The binder covered a mixed surface on its target, a PadR-like family transcriptional regulator from Actinomycetes: a helical patch with exposed tyrosines, neighbouring strands carrying a tryptophan, and a loop rich in glycine, proline and arginine.

Target sequence: MKLTNVLERVLRVFLEDPQADRYGYDLMKAAKVASGTLYPMLARLQDEGLVTSAWEQARPDAGGRPPRKYYRLTGEGVRVARLELAQASLDHSTAPGTRRTTGRPATGSAQ

Starting minibinder, 80 residues: MLEELKKIKREVAINHMIALTGFEMLPDLIEEELGGDPEKQAEKEKRVDPKASRAQKAFFAIENELDRLIKEEEAKEAAQ

Folding the sequences together gives this model.
């Protein structure tokens, strides 16, 4: 899974409460992502087994509004999201050090 | 053929959700415009809900037909 800035924001929203049912519109607002970006991303995550979705039950008192689709991370999705976000945090805090030498000296110094 | 049908199904599902989300956004936009007047809010939402329902029925019909075609194609490939 390739971790983009948009994907990171979406995963953080899911992880705020992994047991919560998330509607696409709510994800858009919370992660500041457009629907044309969100839904292809969710479809890919479903294909990878990281997200699942279901239609909500019909609500007679909803005034004829159609049921909405909600999303959750799967168990594997939670595990992967936590690993990817932890790696992203390590990369931020260890910035240039991750390219540190496996025997390759920087210009002007041997290490 | 099977890969093409699956690709079409994925694109239809994506556009289905984009359209449905557009209908989900309208109550919030109406509330913002109308200052939260509940009678005006309810009146506008009554006009939107039938259009959303009609769009959803159309998407489901297309998706069901694509599912049927995909299963038919899978059966043909399994018989080979």
């Amino acid at each position: 899974m390739k971790l983009t800035n948009v994907l990171e924001r979406v995963l953080r929203v899911f992880l705020e409460d992994p047991q919560a049912d998330r509607y696409g519109y709510d994800l858009m607002k919370a992660a500041k992502v457009a629907s044309g970006t969100l839904y292809p991303m969710l479809a890919r995550l479903q294909d990878e087994g990281l997200v699942t979705s279901a239609w909500e039950q019909a609500r007679p008192d909803a005034g004829g509004r159609p049921p909405r689709k909600y999303y959750r991370l799967t168990g594997e999705g939670v595990r992967v999201a936590r690993l990817e976000l932890a790696q992203a945090s390590l990369d931020h805090s260890t910035a240039p050090g991750t390219r540190r030498t496996t025997g390759r000296p920087a210009t002007g110094s041997a290490q | 053929m099977l890969e093409e049908l699956k690709k079409i199904k994925r694109e239809v599902a994506i556009n289905h959700m984009i359209a449905l989300t557009g209908f989900e956004m309208l109550p919030d936009l109406i509330e913002e415009e109308l200052g939260g007047d509940p009678e005006k809010q309810a009146e506008k939402e009554k006009r939107v809900d039938p259009k959303a329902s009609r769009a959803q029925k159309a998407f489901f019909a297309i998706e069901n037909e694509l599912d049927r075609l995909i299963k038919e194609e899978e059966a043909k490939e399994a018989a080979q």

All structures and binding outcomes here were computed, so experiments might tell a different story.

The binder's first helix lay across target Tyr25, Tyr39 and Trp55, while its second reached Trp55 and the loop around Pro66. Each candidate was made from, and compared with, the best design so far, called the reference.

## Candidate 1: I18V/F60V

Binder Ile18 rested on target Ser35 and Gly36, and binder Phe60 on target Trp55. With both changed to valine, the binder was predicted to bind about as strongly, and the start remained the reference. Val18 kept only Ser35, Val60 lost Trp55, and binder Gln56 lost its hydrogen bond to the target Pro67 backbone. Neither larger side chain seemed essential.

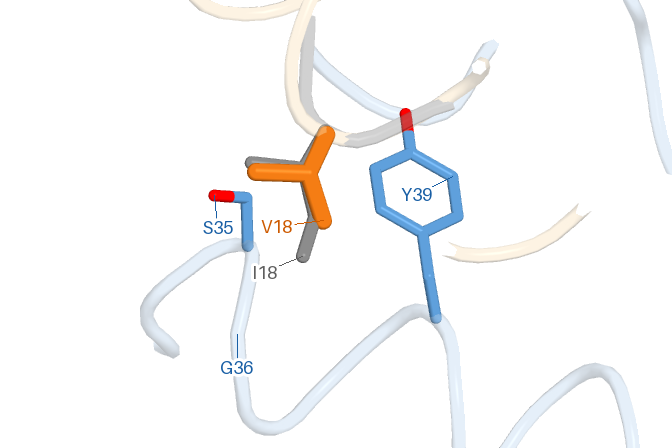
I18V beside target Ser35, Gly36 and Tyr39, with the old side chain gray, the new one orange and target residues blue. In every panel, a dashed line is a polar contact in that particular model; a bond that most other predictions lack is treated as absent in the text.

## Candidate 2: R10Q/A52M

Binder Arg10 touched target Ala43 and formed a salt bridge with Asp47, while binder Ala52 sat against target Pro66. When modelled, the mutations appeared to leave binding essentially unaffected, and were not kept. Gln10 retained Ala43 and hydrogen-bonded to Asp47, suggesting that a neutral partner could serve that carboxylate. Met52 made no lasting contact.

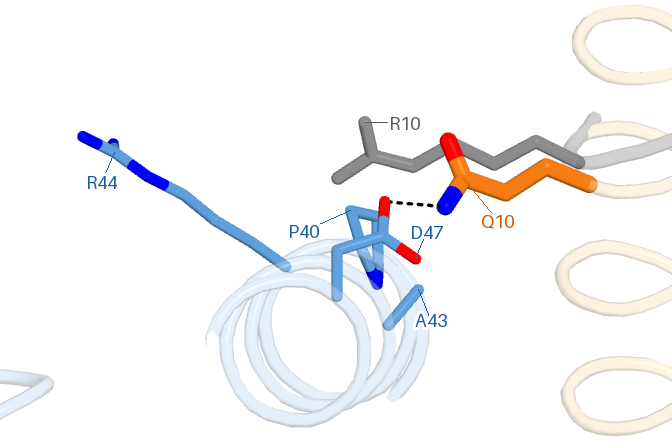
R10Q near target Pro40, Ala43, Arg44 and Asp47.

## Candidate 3: I18N/P27I

In the binder's first helix, Ile18 touched target Ser35 and Gly36, and Pro27 had no regular partner. The variant performed on par with the reference in the prediction and was set aside. Asn18 hydrogen-bonded to Ser35 and Ile27 reached target Arg65, but binder Thr21 slipped off target Tyr25. Gains and losses may have cancelled.

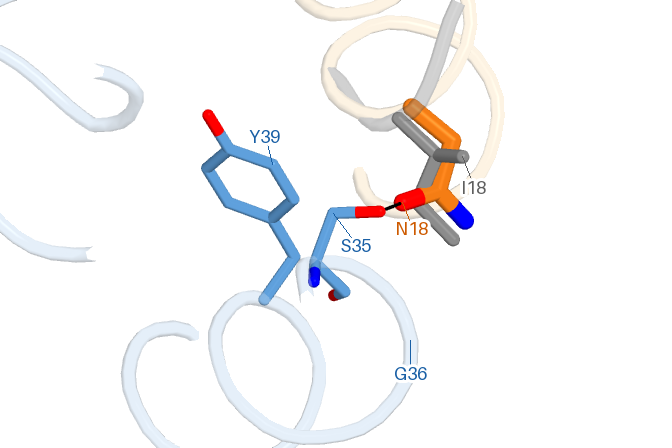
I18N with target Ser35, Gly36 and Tyr39.

## Candidate 4: M17Q/P27L

Binder Met17 lay among target Tyr39, Trp55 and Lys69, whereas Pro27 had no stable hold on the target. With these mutations introduced, the computed verdict was improvement, and this became the reference.

Gln17 kept Tyr39 and Lys69 but lost Trp55, and Leu27 only grazed target Arg65, so the contacts at these positions offered little explanation. Replacing proline, which lacks a backbone amide hydrogen, may have steadied the helix. However, candidate 3 had also removed it without a gain, and neither mutation was tested alone.

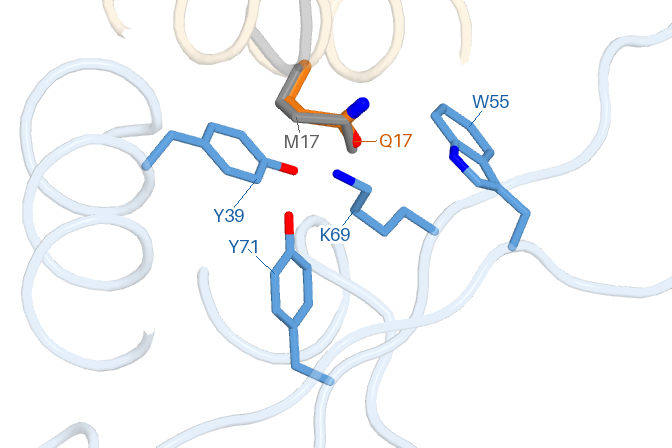
M17Q among target Tyr39, Trp55, Lys69 and Tyr71.

## Candidate 5: L27F/D28G/F60Y

Binder Asp28 leaned on and hydrogen-bonded to target Tyr25, and paired with Lys29. Binder Leu27 brushed target Arg65, and binder Phe60 met target Trp55. Carrying these mutations, the binder formed a far weaker predicted interaction than the reference, which stayed. The variant could not be placed reliably. Glycine removed the carboxylate and generally destabilizes helices, making D28G a plausible but unproven cause.

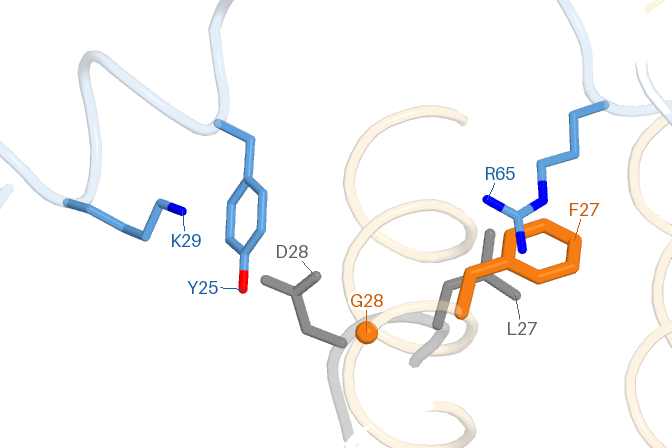
D28G and L27F near target Tyr25, Lys29 and Arg65.

## Candidate 6: E24D/E45L

Binder Glu24 touched target Tyr25 and formed a salt bridge with Arg68; binder Glu45, in the second helix, paired with target Arg65. So mutated, the binder was expected to bind less strongly and was dropped. Asp24 preserved its partners, while Leu45 had none. The lost salt bridge was the visible difference, though the shorter acid may also have fitted less well.

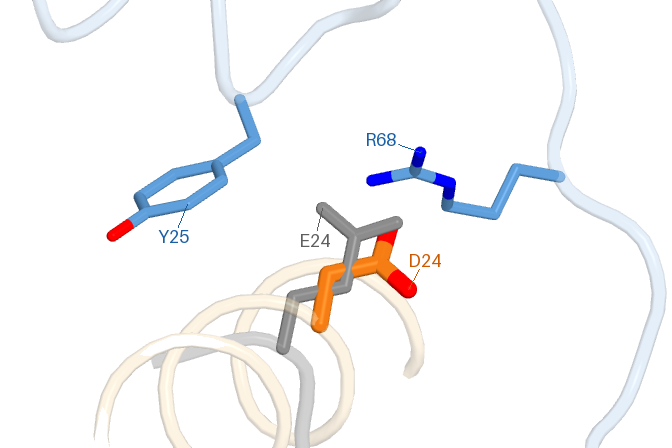
E24D beside target Tyr25 and Arg68.

## Candidate 7: R10Q/D28W

Binder Arg10 engaged target Ala43 and Asp47, and binder Asp28 engaged target Tyr25 and Lys29. In the model, this pair of mutations appeared to impair binding severely, and it was discarded. No trustworthy arrangement emerged. Since R10Q had been tolerated in candidate 2, suspicion fell on swapping a small, well-paired acid for bulky tryptophan.

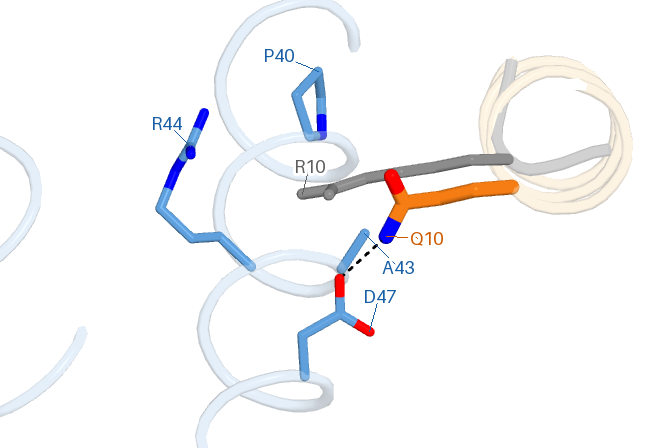
R10Q with target Pro40, Ala43, Arg44 and Asp47.

## Candidate 8: R10A/E24F

These mutations replaced binder Arg10, which paired with target Asp47, and binder Glu24, which paired with target Arg68 beside Tyr25. The variant was predicted to perform far worse than the reference and was not kept. Its position on the target was uncertain. Neither new side chain could form a salt bridge, and phenylalanine may also have crowded Tyr25.

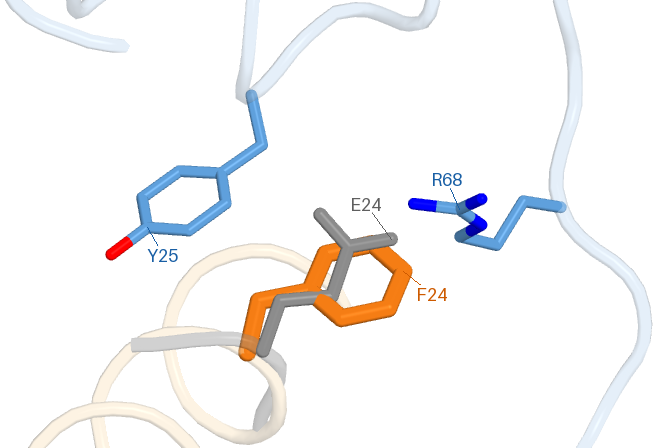
E24F near target Tyr25 and Arg68, with the variant overlaid on the earlier design's pose.

## Candidate 9: R10S/E45Y/Q56F

Binder Arg10 and Glu45 paired with target Asp47 and Arg65, respectively. Binder Gln56 lay on target Pro66 and hydrogen-bonded to the Pro67 backbone. The modelled verdict on these mutations was impairment, so the reference stood.

The binder sat differently, with Tyr45 on target Pro40, Phe56 on target Ser35, and Ser10 disengaged. Positions that had faced the loop now met the helical patch, suggesting that the original polar contacts helped set the orientation.

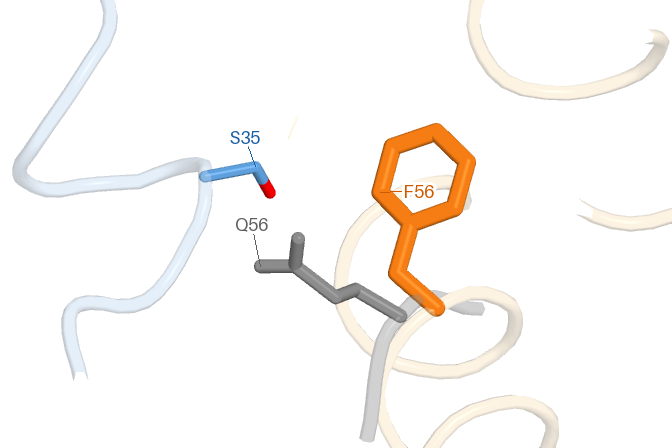
Q56F near target Ser35, with the old binder overlaid on the new pose.

## Candidate 10: D49Y/S53Y

In the binder's second helix, Asp49 formed a salt bridge with target Arg65, and Ser53 skimmed target Gly64 and Pro66. Carrying both tyrosines, the binder formed a stronger predicted interaction and became the reference.

Tyr49 lay over target Gly63 and Gly64. Tyr53 covered target Arg65, Pro66 and Pro67 and hydrogen-bonded to the Arg65 backbone. Aromatic rings fit well against exposed glycine backbone and proline rings, which may have outweighed the lost salt bridge. This candidate could not separate the two contributions.

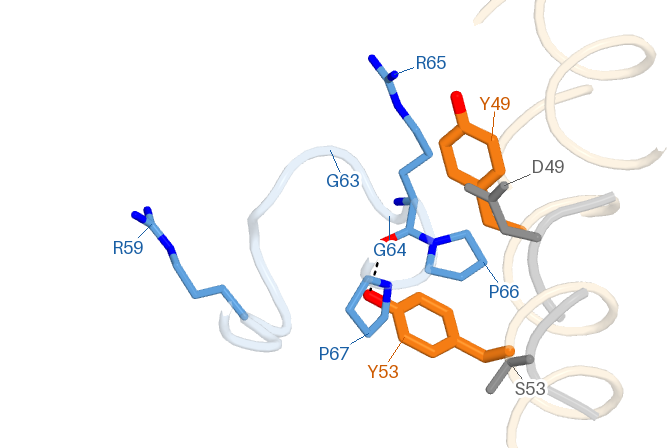
D49Y and S53Y along the target loop from Gly63 to Pro67.

## Candidate 11: H16W/I18W/Y49E

Binder His16 touched target Trp55, binder Ile18 now met target Ser35 and Tyr39, and binder Tyr49 covered the target's loop glycines. With these mutations, the binder was predicted to bind far less strongly, and none was kept. There was no dependable structure to inspect. The tryptophans may have overfilled the first helix's binding face, while glutamate removed the ring facing the loop.

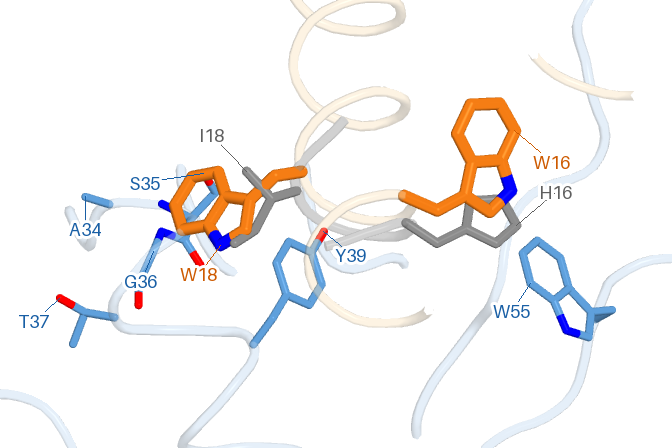
I18W and H16W near target Ser35, Tyr39 and Trp55, with the variant overlaid on the earlier design's pose.

## Candidate 12: T21H/E24A/Y49T

Binder Thr21 nestled against target Tyr25 and Met28 and hydrogen-bonded to Tyr39. Binder Glu24 held target Tyr25 and Arg68, and binder Tyr49 covered the loop glycines. As modelled, the mutations appeared to impair binding greatly, leaving the reference unchanged.

His21 kept threonine's partners and added target Ser35, which binder Ile18 lost. Thr49 hydrogen-bonded to the target Gly64 backbone, and binder Asp28 gained a salt bridge to target Arg65. Ala24, however, merely grazed Arg65. Losing Glu24's interactions was a likely cost that the added contacts did not repay.

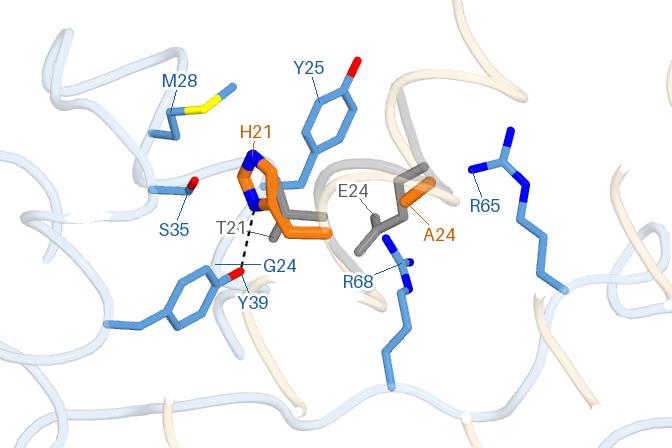
T21H and E24A among target Tyr25, Met28, Ser35, Tyr39, Arg65 and Arg68.

## Candidate 13: T21I/M25F/L27V

Binder Thr21 and Met25 both touched target Tyr25, with Thr21 also hydrogen-bonding to target Tyr39. Binder Leu27 now rested on target Arg65. The variant's computed performance was far worse than the reference's, and it was dropped. No convincing placement was found. Isoleucine lacked threonine's hydroxyl, phenylalanine was stiffer than methionine, and valine suited a helix less than leucine; any could have contributed.

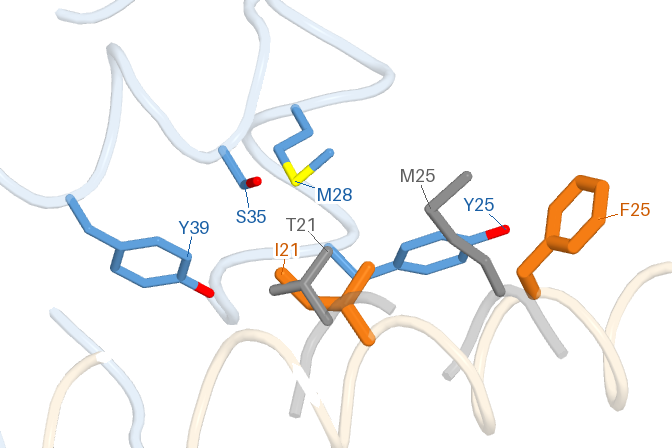
T21I and M25F beside target Tyr25, Met28, Ser35 and Tyr39.

## Candidate 14: I18S/Y53S/Q56S

Binder Ile18 met target Ser35 and Tyr39, binder Tyr53 covered target Arg65 through Pro67, and binder Gln56 hydrogen-bonded to the Pro67 backbone. With serine at all three positions, the predicted verdict was essentially no change, and the reference stayed.

The serines made only glancing contacts, while binder Leu20 gained target Pro66. Tyr53 thus seemed dispensable despite its extensive contacts, hinting that position 49 had mattered more in candidate 10.

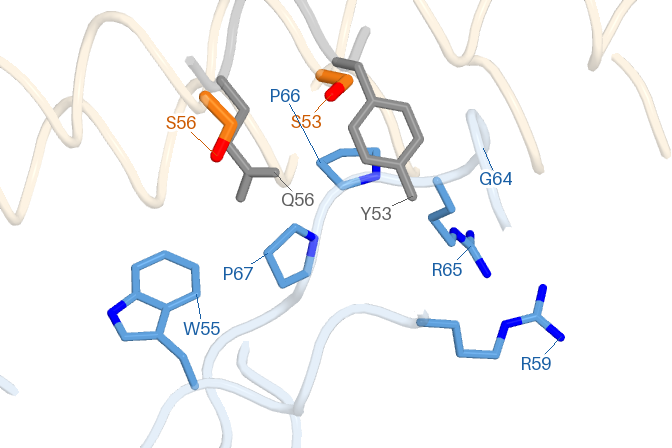
Y53S and Q56S near target Trp55, Arg65, Pro66 and Pro67.

## Candidate 15: R10N/I18H

Binder Arg10 paired with target Asp47, and binder Ile18 lay against target Ser35 and Tyr39. Carrying these mutations, the binder formed a weaker modelled interaction than the reference and was set aside. Asn10 lost Asp47, whereas His18 kept its neighbours and added a hydrogen bond to Ser35. Either the missing salt bridge or an awkwardly fitting ring could have been responsible.

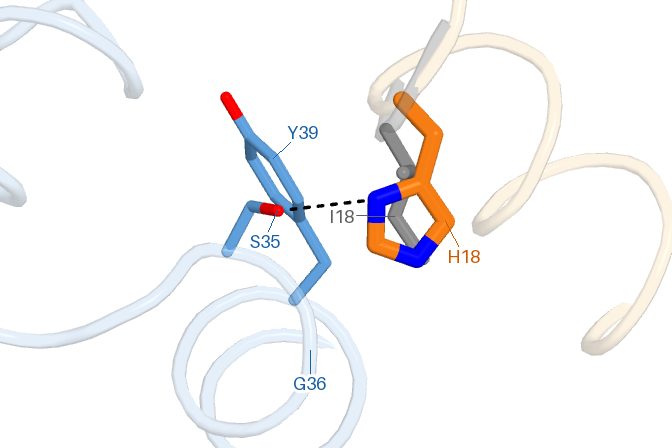
I18H beside target Ser35, Gly36 and Tyr39.

## Candidate 16: A19V/Y53S/A55I

Binder Ala19 and Ala55, one in each helix, had no persistent target contacts, while binder Tyr53 lay along target Arg65 through Pro67. With these mutations, the binder was predicted to bind more strongly, and it became the reference.

The contacts did not explain this: Val19 and Ile55 did not engage the target, and Ser53 only brushed Pro66. The larger hydrophobic side chains may have improved the binder's internal packing, though neither was isolated.

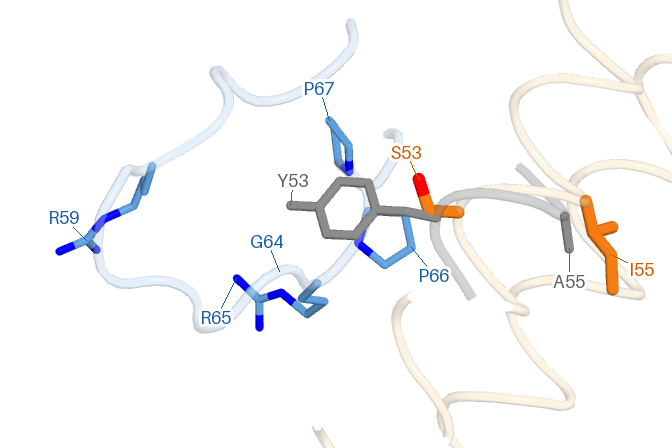
Y53S and A55I with target Arg59 and the loop from Gly64 to Pro67.

## Candidate 17: R10N/Y49N

Binder Arg10 still paired with target Asp47, and binder Tyr49 spanned target Gly63, Gly64 and Arg65. In the model, the asparagines appeared to leave binding about the same, and they were not adopted.

Asn10 only skimmed target Ala43. Asn49 touched Gly64 and Arg65 and hydrogen-bonded to the Gly63 backbone, perhaps compensating for the ring. Tolerance of R10N here made I18H the likelier problem in candidate 15.

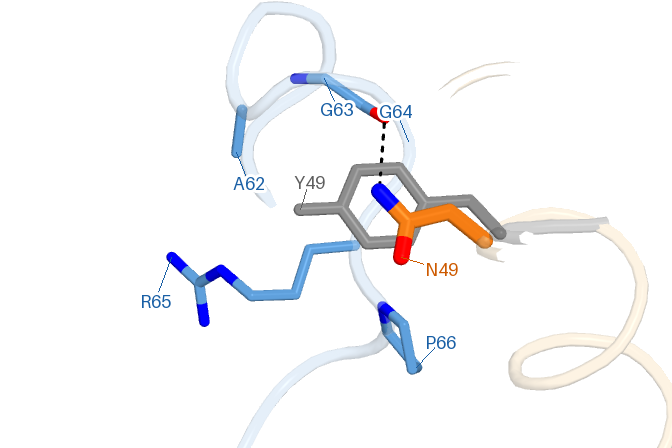
Y49N along the target loop from Ala62 to Pro66.

## Candidate 18: I18Y/N64D

Binder Ile18 touched target Ser35 and Tyr39, while Asn64, in the binder's second helix, had no regular target partner. The variant performed worse than the reference in the prediction and was not kept.

Tyr18 added target Gly36, Asp64 remained unengaged, and binder Tyr49 gained target Pro66, but binder Glu24 lost its salt bridge to target Arg68. The ring may have nudged the first helix, although an effect of the added charge could not be excluded.

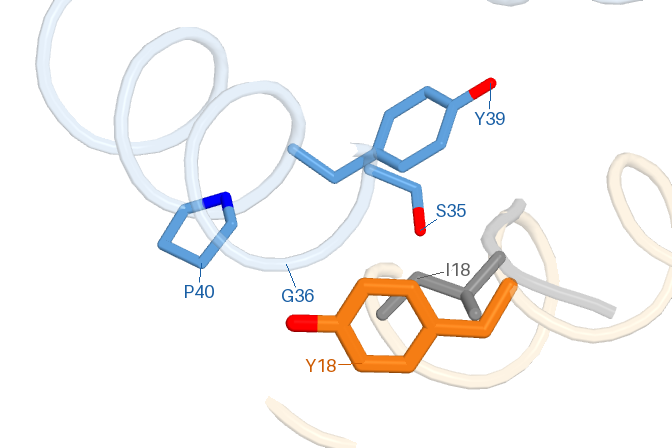
I18Y near target Ser35, Gly36, Tyr39 and Pro40.

## The resulting design and what the target favored

Candidate 16 was the best overall, with far better predicted binding than the start and a confidently modelled interface. It carried M17Q/A19V/P27L/D49Y/A55I, position 53 having returned to serine.

Final sequence: MLEELKKIKREVAINHQIVLTGFEMLLDLIEEELGGDPEKQAEKEKRVYPKASRIQKAFFAIENELDRLIKEEEAKEAAQ

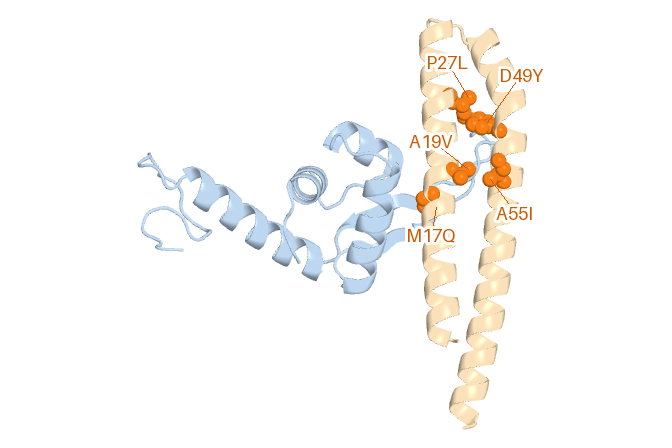
The whole final complex, with the target pale blue, the binder pale orange and side chains that differ from the start as orange spheres.

The predictions favored a first helix fitted closely around target Tyr25 and Tyr39. On the binder, that meant a small hydrogen-bonding Thr21, a flexible Met25, and acids at 24 and 28 facing target Arg68 and Lys29. Every candidate altering these positions fared worse, though always with other mutations present. Binder Ile14, never varied, and Gln17 also lay against Tyr39, while binder His16 and Phe60 met target Trp55.

Against the target's glycine-rich loop, the models favored tyrosine or asparagine at binder position 49, with no need for a large residue at 53. Leucine at 27 and larger hydrophobic residues at 19 and 55 accompanied gains, possibly by supporting the fold. Binder Arg10's salt bridge appeared replaceable.

The predictions argued against removing the acids at 24 and 28, adding bulk around target Tyr25, or placing a ring at binder position 18. Isoleucine, valine, asparagine and serine were all tolerated there, whereas histidine, tyrosine and tryptophan appeared only in candidates with weaker predicted binding.